Improving a minibinder against a WXG100 protein, round by round

The target is a WXG100 protein (a protein of 100 residues with WXG) from Pseudobutyrivibrio; the sequence shown may be one domain of it.

Target sequence: MGAIKGTVADIARSGQQLVTFSEDLSAELASIKSTVDEIGEMTFGSASDKLLDVYYSLNEDLQKYVVELNTLGTNVQTSASNLETIDSEASANLSYEG
Starting binder sequence: MSPLELAKQQEKLIKIAIELAADDGGPAGKFKKAKLKTFLKGWKKVIKKIKKADKIIKKLKKADDDDEEEEEEEEEEEEEEEEE

Structure prediction before any mutation:
């Protein structure tokens, strides 16, 4: 109770937003990879080689970030559902006692 | 490094590559510049999504306490549309 300052609905919405962002990021990264692959087929400049090396390394890290974001969003949604259940059970108990 | 910091570094590399392609001239430089601009445009969208996700994560962590020492740069310019 004291560790949760927002409403359960706000927490659930935040979880859904994180899942949506993970899906959007995955789609954007796929589109960008297609463009970067085309750039890699062009044979000009050592600056292009550095750009591509950094991109492919970062893309690997971002794929992991996408998975982590999806997992976090899902876990937040589960936590919000559990809190709603606990709150309902507490209210029912207090009503019977009162 | 955070995914956001790494992504911003990549954005700078793309901008440098665009400038160098403009200096090349010729048909190959023109096509390379166009593809690099497409890359930059998509990459800016990636950065924007990471910023929004980081803001949401930070808000969830701040639900326990007020961390005023941290400043969410640019968050208010982009996040004010959330009405929160």
């Amino acid at each position: 109770m004291g560790a949760i300052k927002g409403t359960v609905a706000d927490i659930a919405r935040s979880g859904q937003q994180l899942v949506t962002f993970s899906e959007d990021l995955s789609a954007e990264l796929a589109s960008i990879k297609s463009t970067v692959d085309e750039i890699g087929e062009m044979t000009f400049g050592s600056a292009s080689d550095k750009l591509l090396d950094v991109y492919y390394s970062l893309n690997e890290d971002l794929q992991k970030y996408v998975v982590e974001l999806n997992t976090l969003g899902t876990n937040v949604q589960t936590s919000a559902s559990n809190l709603e259940t606990i709150d309902s059970e507490a209210s029912a108990n207090l009503s019977y006692e009162g | 490094m955070s995914p956001l910091e790494l992504a911003k570094q990549q954005e700078k590399l793309i901008k440098i590559a665009i400038e160098l392609a403009a200096d090349d001239g010729g048909p190959a430089g023109k096509f390379k510049k166009a593809k690099l601009k497409t890359f930059l445009k998509g990459w800016k969208k990636v950065i924007k999504k990471i910023k929004k996700a980081d803001k949401i994560i930070k808000k969830l962590k701040k639900a326990d306490d007020d961390d005023e020492e941290e400043e969410e740069e640019e968050e208010e310019e982009e996040e004010e549309e959330e009405e929160e």

Every structure and every effect below is computed, by comparing predicted models of the complex, and none is measured.

Round 1. In simulations of the complex with the target, the p.Leu6Gln, p.Asp64Asn and p.Asp67Gln variant is predicted to bind more favorably than the reference, which here is the starting design. All three mutations are carried forward. Position 6, in the binder's first helix, rests on target Leu58 both as leucine and as glutamine. Positions 64 and 67, late in the second helix, have no steady target contact before or after. Elsewhere, binder Gln10 loses target Val54 and binder Lys32 loses target Met42, so the contacts do not explain the gain.

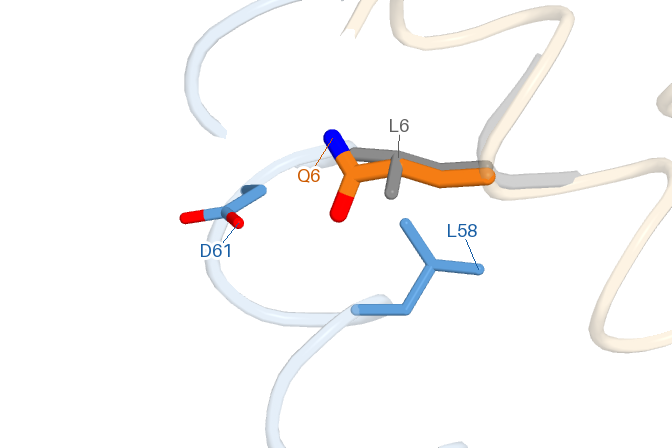
Close-up of p.Leu6Gln near target Leu58 and Asp61, with the old side chain in gray, the new one in orange and the target's residues in blue. Throughout, dashed lines are the polar contacts of just the one model drawn; the description keeps to bonds found in a majority of the models.

Round 2. The mutations p.Trp43Met, p.Ile50Thr and p.Ile56Thr, all in the second helix, may render the binder about as potent at binding the target as the reference, by prediction. The reference stays unchanged. Trp43 touches target Ile32, Tyr55, Leu58 and Leu62, while Met43 keeps only Leu58. Thr50 stays on target Tyr65. Thr56 stays on target Ser14 and Leu18 and adds a hydrogen bond to Gln17. Binder Gln6 also gains a hydrogen bond to target Asp61, and Gln10 gains one to the backbone of Tyr55. These polar gains possibly offset the lost hydrophobic contact.

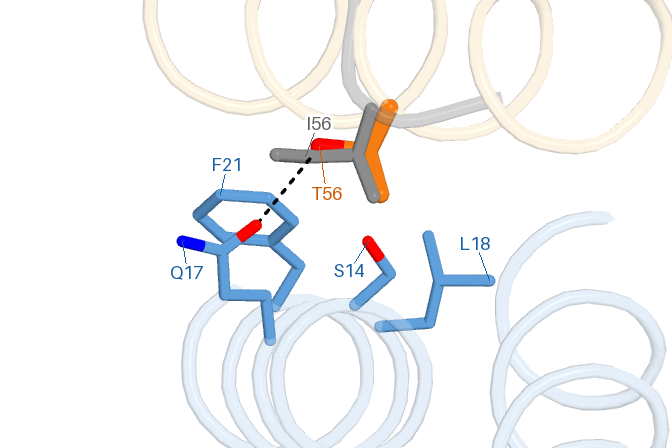
Close-up of p.Ile56Thr with target Ser14, Gln17, Leu18 and Phe21.

Round 3. Annotation for the binder: p.Ala7Lys, p.Ile14Leu and p.Phe31Arg are predicted to make it bind the target far worse. None is kept. Residues 7 and 14, in the first helix, only graze target Leu58 and Leu51 beforehand, and both lose that touch. Arg31, in the second helix, still lies against target Met42, as Phe31 does. The first helix changes partners: Pro3 loses Tyr65, Gln6 loses Leu58, and Gln10 loses its hydrogen bond to the backbone of Leu51. New contacts from Met1, Gln9 and Lys12 do not compensate. One plausible reason is that two added charges suit a largely hydrophobic surface poorly.

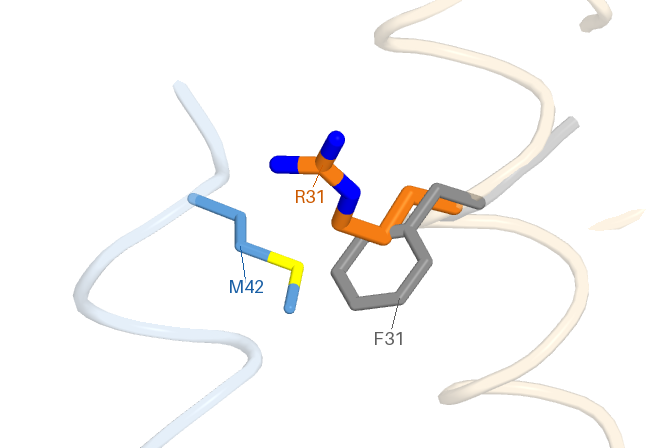
Close-up of p.Phe31Arg with target Met42.

Round 4. In comparison to the reference, the binder carrying p.Trp43Phe, p.Asp54Tyr and p.Ala63Glu shows a large predicted loss of affinity for the target. The reference stands. Phe43 keeps target Tyr55, Leu58 and Leu62 but gives up Ile32. Tyr54 loses the light touch that Asp54 has on target Tyr65, and Glu63 only grazes Thr7 and Ile11. Gln10 also loses its hydrogen bond to the backbone of target Leu51. These modest changes do not fully account for so large a drop, and the three mutations cannot be separated.

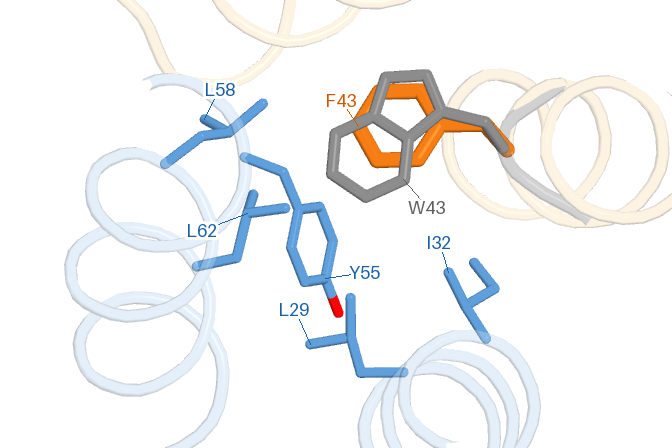
Close-up of p.Trp43Phe with target Leu29, Ile32, Tyr55, Leu58 and Leu62.

Round 5. With p.Gln10Ala, p.Leu13Ala and p.Ile56Leu, binding is predicted to weaken greatly. The mutations are dropped. In the reference, Gln10 hydrogen-bonds to the backbone of target Leu51 and touches Tyr55 and Leu58, Leu13 covers Val54, and Ile56 meets Ser14 and Leu18. The variant's placement on the target is too uncertain for its new contacts to be read. The two alanines probably matter, since so small a side chain cannot replace what glutamine and leucine provide.

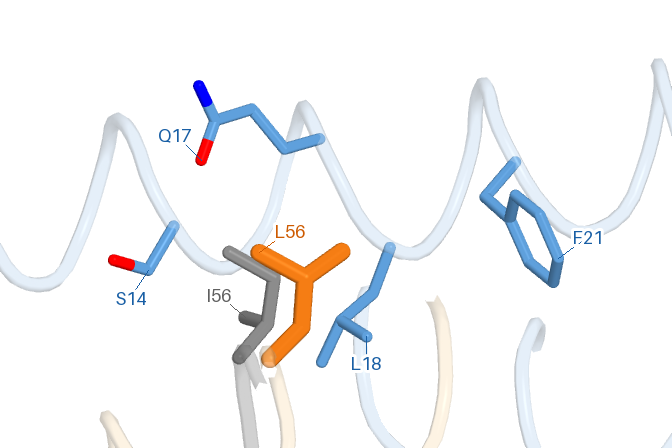
Close-up of p.Ile56Leu with target Ser14, Gln17, Leu18 and Phe21.

Round 6. What is predicted to happen to binding with p.Ala7Ile, p.Lys49Ala and p.Leu60Phe is that it goes down. The reference is retained. Ile7 gains target Leu62, and Phe60 holds the same Ser14 and Val76 as Leu60. Lys49, in the second helix, forms a salt bridge with target Asp24 and also touches Leu25; Ala49 merely brushes Phe21. Binder Ile57 loses Leu18 as well. The missing salt bridge is a likely contributor, though the mutations arrive together.

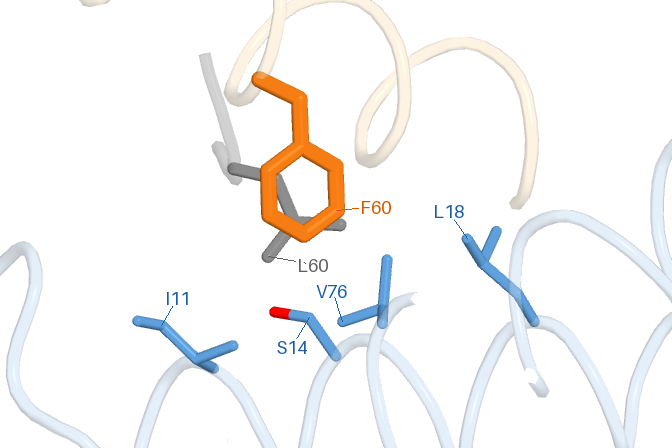
Close-up of p.Leu60Phe with target Ile11, Ser14, Leu18 and Val76.

Round 7. In simulations of the complex, the p.Ala7Ile, p.Gly42Tyr and p.Ala53Ile variant is predicted to bind less favorably than the reference, which is not replaced. Each new side chain finds target contacts: Ile7 meets Leu58 and Leu62, Tyr42 meets Ser31 and Ile32, and Ile53 adds Phe21 to the Leu69 that Ala53 already touches. Meanwhile Val46 loses Glu28 and Ile57 loses Leu18. Perhaps the added bulk crowds a closely fitted interface, so that more contact does not mean a better fit.

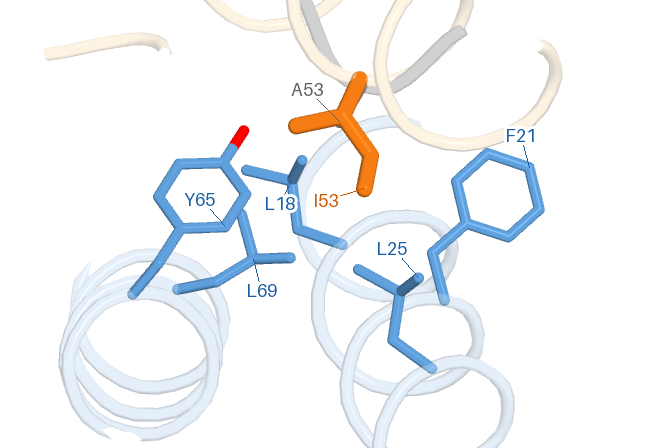
Close-up of p.Ala53Ile with target Leu18, Phe21, Leu25, Tyr65 and Leu69.

Round 8. The mutations p.Leu36Ala, p.Phe39Tyr and p.Trp43Ile may render the binder far less potent at binding the target than the reference, by prediction. None is adopted. Ala36 only grazes target Ile39, which Leu36 covers properly. Tyr39 keeps all of Phe39's partners: Ile32, Val36, Ile39, Leu51 and Tyr55. Ile43 barely reaches Ile32 and Leu58 and loses Tyr55 and Leu62. A new hydrogen bond from Gln6 to Asp61 does not rescue the variant. The shrinkage of hydrophobic side chains at 36 and 43 is the likeliest cause.

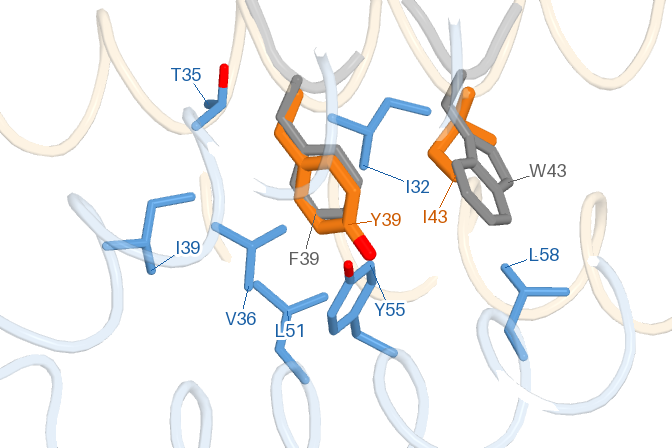
Close-up of p.Phe39Tyr and p.Trp43Ile with target Ile32, Thr35, Val36, Ile39, Leu51, Tyr55 and Leu58.

Round 9. Annotation for the binder: p.Gln10Lys, p.Ile57Val and p.Ala63Leu are predicted to make it bind the target far worse. The reference remains. Gln10 starts with its hydrogen bond to the backbone of target Leu51 and contacts with Tyr55 and Leu58; Ile57 sits on Leu18 and Leu72; Ala63 has no steady contact. The model of the variant is too unsure to show what replaces them, so the cause stays open.

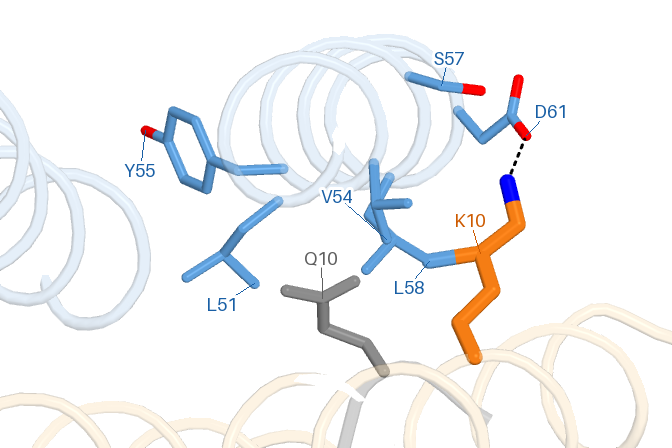
Close-up of p.Gln10Lys with target Leu51, Val54, Tyr55, Ser57, Leu58 and Asp61.

Round 10. In comparison to the reference, the binder carrying p.Gln6Ala, p.Ala17Tyr and p.Val46Tyr shows a large predicted loss of affinity for the target. All three are set aside. Ala6 still touches target Leu58. Tyr17, near the end of the first helix, gains Ala47, with a hydrogen bond to its backbone, and settles on Leu51. Tyr46 keeps Leu25 and Glu28 and adds Leu29 and Leu62. In exchange, Gln10 loses its hydrogen bond to the Leu51 backbone and Trp43 loses Leu58. The two bulky tyrosines may be displacing established contacts.

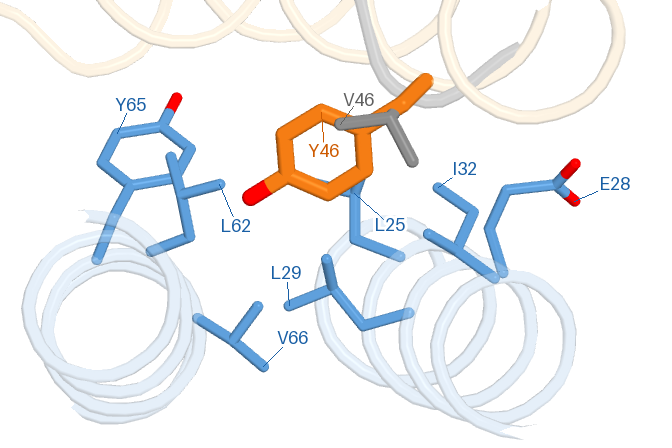
Close-up of p.Val46Tyr with target Leu25, Glu28, Leu29, Ile32, Leu62, Tyr65 and Val66.

Round 11. With p.Pro3Ile, p.Ala17His and p.Thr38Lys, binding is predicted to improve. All three join the reference. Pro3, at the start of the first helix, touches only target Tyr65, whereas Ile3 also reaches Asp61 and Leu62. His17 makes a firm contact with Leu51, which Ala17 only grazes. Lys38 stays on Thr35, as Thr38 does. The wider hydrophobic contact at position 3 plausibly helps, but the shares of the three are not separated.

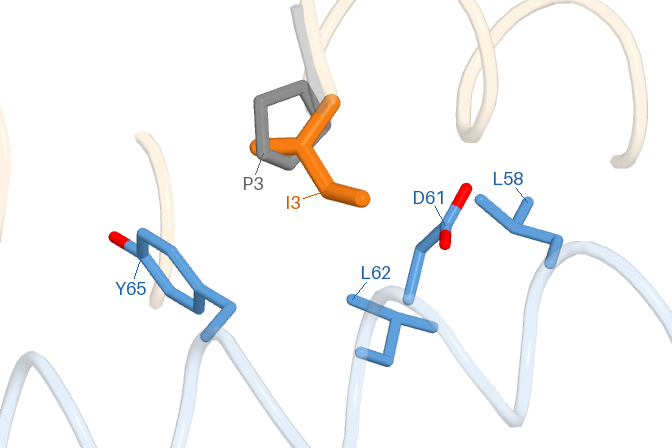
Close-up of p.Pro3Ile with target Leu58, Asp61, Leu62 and Tyr65.

Round 12. What is predicted to happen to binding with p.Ile14Val, p.Lys49His and p.Ile56Trp is that it goes down sharply. The reference keeps its place. Val14 grazes target Leu51 just as Ile14 does. His49 holds Asp24 and Leu25 but loses Phe21 and the salt bridge with Asp24. Trp56 stays on Ser14, Gln17 and Phe21 but loses Leu18. Lys35 also loses Ile39. A large tryptophan in place of isoleucine may fit badly here, though the lost salt bridge could matter too.

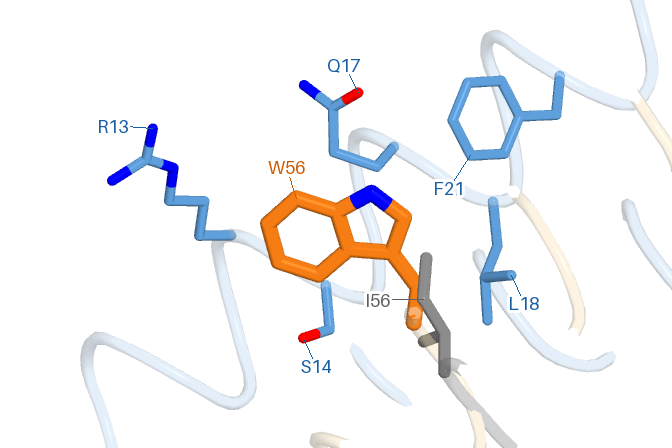
Close-up of p.Ile56Trp with target Arg13, Ser14, Gln17, Leu18 and Phe21.

Round 13. In simulations of the complex, the p.Gln6Arg, p.Lys32Tyr and p.Phe39Trp variant is predicted to bind more favorably than the reference, and it becomes the new one. Arg6 stays on target Leu58 and adds a salt bridge with Asp61. Tyr32, early in the second helix, extends from Met42 to Ile39 and Thr43. Trp39 keeps Val36, Ile39, Leu51 and Tyr55 but gives up Ile32. Opposite charges meeting at Arg6 and Asp61 offer one likely reason, with the other two mutations possibly contributing.

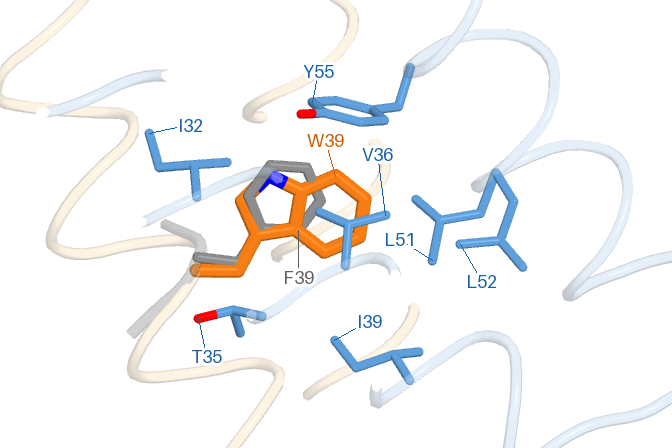
Close-up of p.Phe39Trp with target Ile32, Thr35, Val36, Ile39, Leu51, Leu52 and Tyr55.

Round 14. The mutations p.Gln10Phe, p.Lys35Pro and p.Gly42Gln may render the binder less potent at binding the target than the reference, by prediction. They are not retained. Phe10 touches target Leu51, Val54, Tyr55 and Leu58 but loses Gln10's hydrogen bonds to the backbones of Leu51 and Tyr55. Pro35 loses the salt bridge with Glu38. Gln42 gains hydrogen bonds to Ser31 and Thr35, yet Leu36, Val46 and Lys49 each lose a contact. The lost polar and charged partners probably outweigh the new ones.

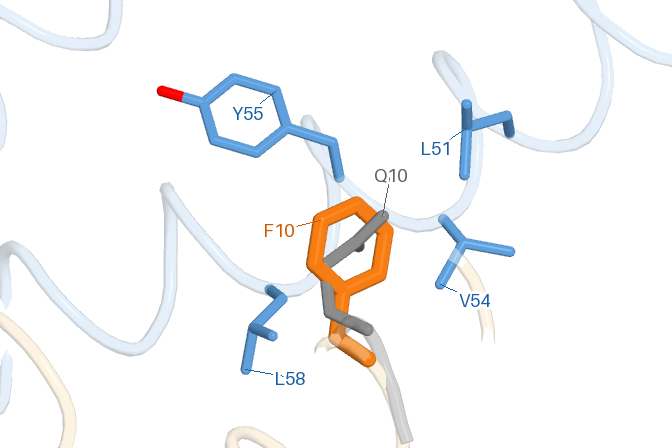
Close-up of p.Gln10Phe with target Leu51, Val54, Tyr55 and Leu58.

Round 15. Annotation for the binder: p.Arg6Lys, p.Ala53Asp and p.Ile57Leu are predicted to make it bind the target worse. The reference holds. Lys6 preserves both Leu58 and the salt bridge with Asp61. Asp53 keeps Leu69 and adds Phe21 and a hydrogen bond to Tyr65. Leu57 keeps Leu18 but loses Leu72, and Ile50 loses Tyr65. A negative charge beside Phe21 and Leu69 may cost more than its hydrogen bond returns.

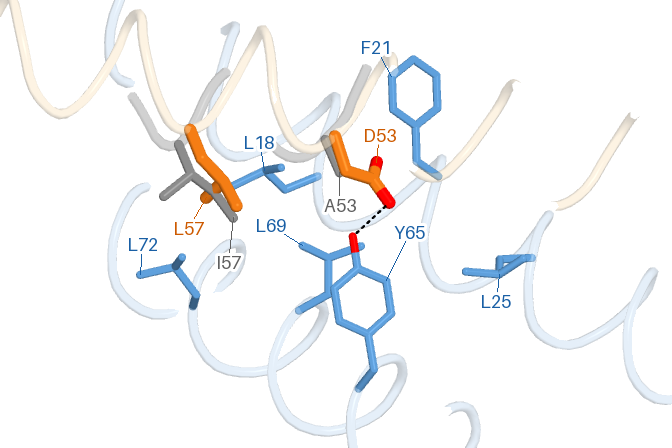
Close-up of p.Ala53Asp and p.Ile57Leu with target Leu18, Phe21, Leu25, Tyr65, Leu69 and Leu72.

Round 16. In comparison to the reference, the binder carrying p.Gly42Gln, p.Trp43Phe and p.Lys49Ile shows almost no predicted change in affinity for the target. The reference is left as it is. Gln42 settles on Ile32 and hydrogen-bonds to Thr35. Phe43 loses Ile32 but keeps Tyr55, Leu58 and Leu62. Ile49 loses the salt bridge yet still touches Phe21, Asp24 and Leu25. Gln10 loses its hydrogen bond to the Leu51 backbone. Gains and losses appear to balance, perhaps because isoleucine suits the hydrophobic neighbors of Asp24.

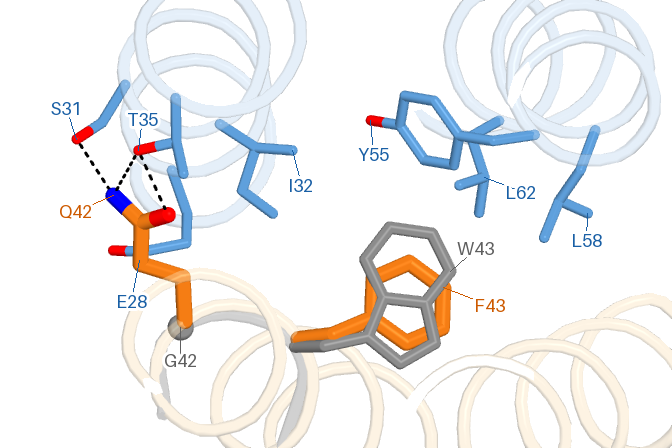
Close-up of p.Trp43Phe and p.Gly42Gln with target Glu28, Ser31, Ile32, Thr35, Tyr55, Leu58 and Leu62.

Round 17. With p.Phe31Trp, p.Leu36Met and p.Lys59Ser, binding is predicted to hold about steady. The mutations are not carried forward. Trp31 adds target Glu38 and Ile39 to Met42, and Met36 adds Leu51 to Ile39. Position 59 has no steady contact either way. Gln10 again loses its hydrogen bond to the Leu51 backbone, which may cancel the extra hydrophobic contact.

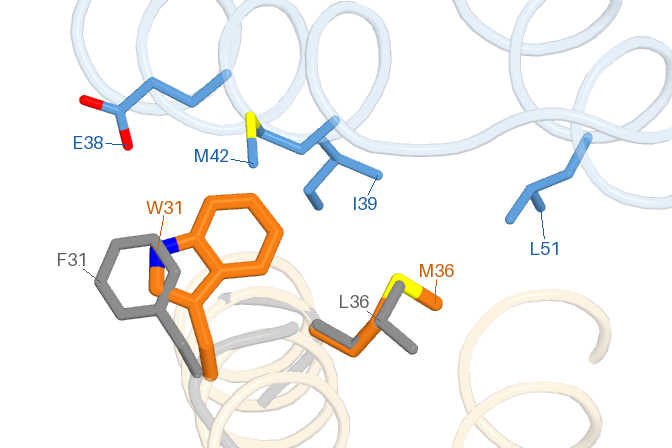
Close-up of p.Phe31Trp and p.Leu36Met with target Glu38, Ile39, Met42 and Leu51.

The best design overall is therefore the reference set in round 13. It is predicted to bind far better than the starting design, and it differs from it by p.Pro3Ile, p.Leu6Arg, p.Ala17His, p.Lys32Tyr, p.Thr38Lys, p.Phe39Trp, p.Asp64Asn and p.Asp67Gln.

Final binder sequence: MSILERAKQQEKLIKIHIELAADDGGPAGKFYKAKLKKWLKGWKKVIKKIKKADKIIKKLKKANDDQEEEEEEEEEEEEEEEEE

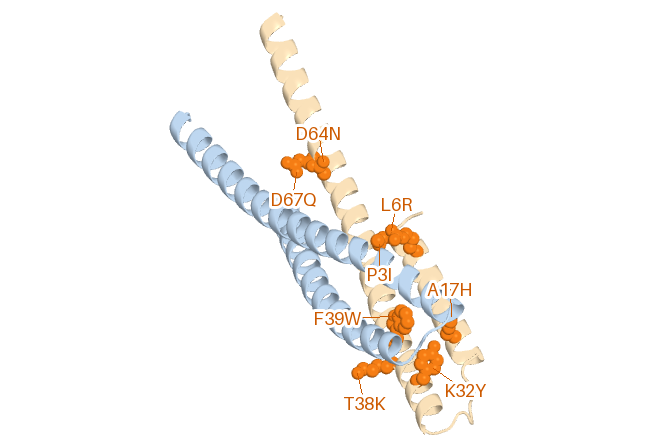
The whole final complex, with the target in pale blue, the binder in pale orange and the side chains that differ from the start as orange spheres.

What this target wants from a binder

The predictions favor a hydrophobic stripe along the second helix, edged with well-placed charges. Positions 36, 39 and 43 cover target Ile39, Leu51, Tyr55 and Leu58. Position 39 does well as an aromatic, position 36 tolerates methionine, and position 43 tolerates phenylalanine or methionine in some combinations, while the variant that shrinks both 36 and 43 fares badly. Positions 56 and 57 face Leu18 and its neighbors. Isoleucine is the safest choice at both, although threonine at 56 appears in a neutral variant.

On the first helix, the predictions favor isoleucine at 3, arginine at 6 facing Asp61, and glutamine at 10, where alanine, lysine and phenylalanine all appear in losing variants. Lysines at 35 and 49 pair with Glu38 and Asp24. The second pairing is useful but not indispensable, since isoleucine at 49 sits in a neutral variant.

What to avoid, on the same evidence, is bulk at 7, 46 and 53, a negative charge at 53, and proline at 35. These warnings stay tentative, because every mutation is tested in company. New contacts alone are also a poor guide: several variants gain them and are still predicted to bind worse.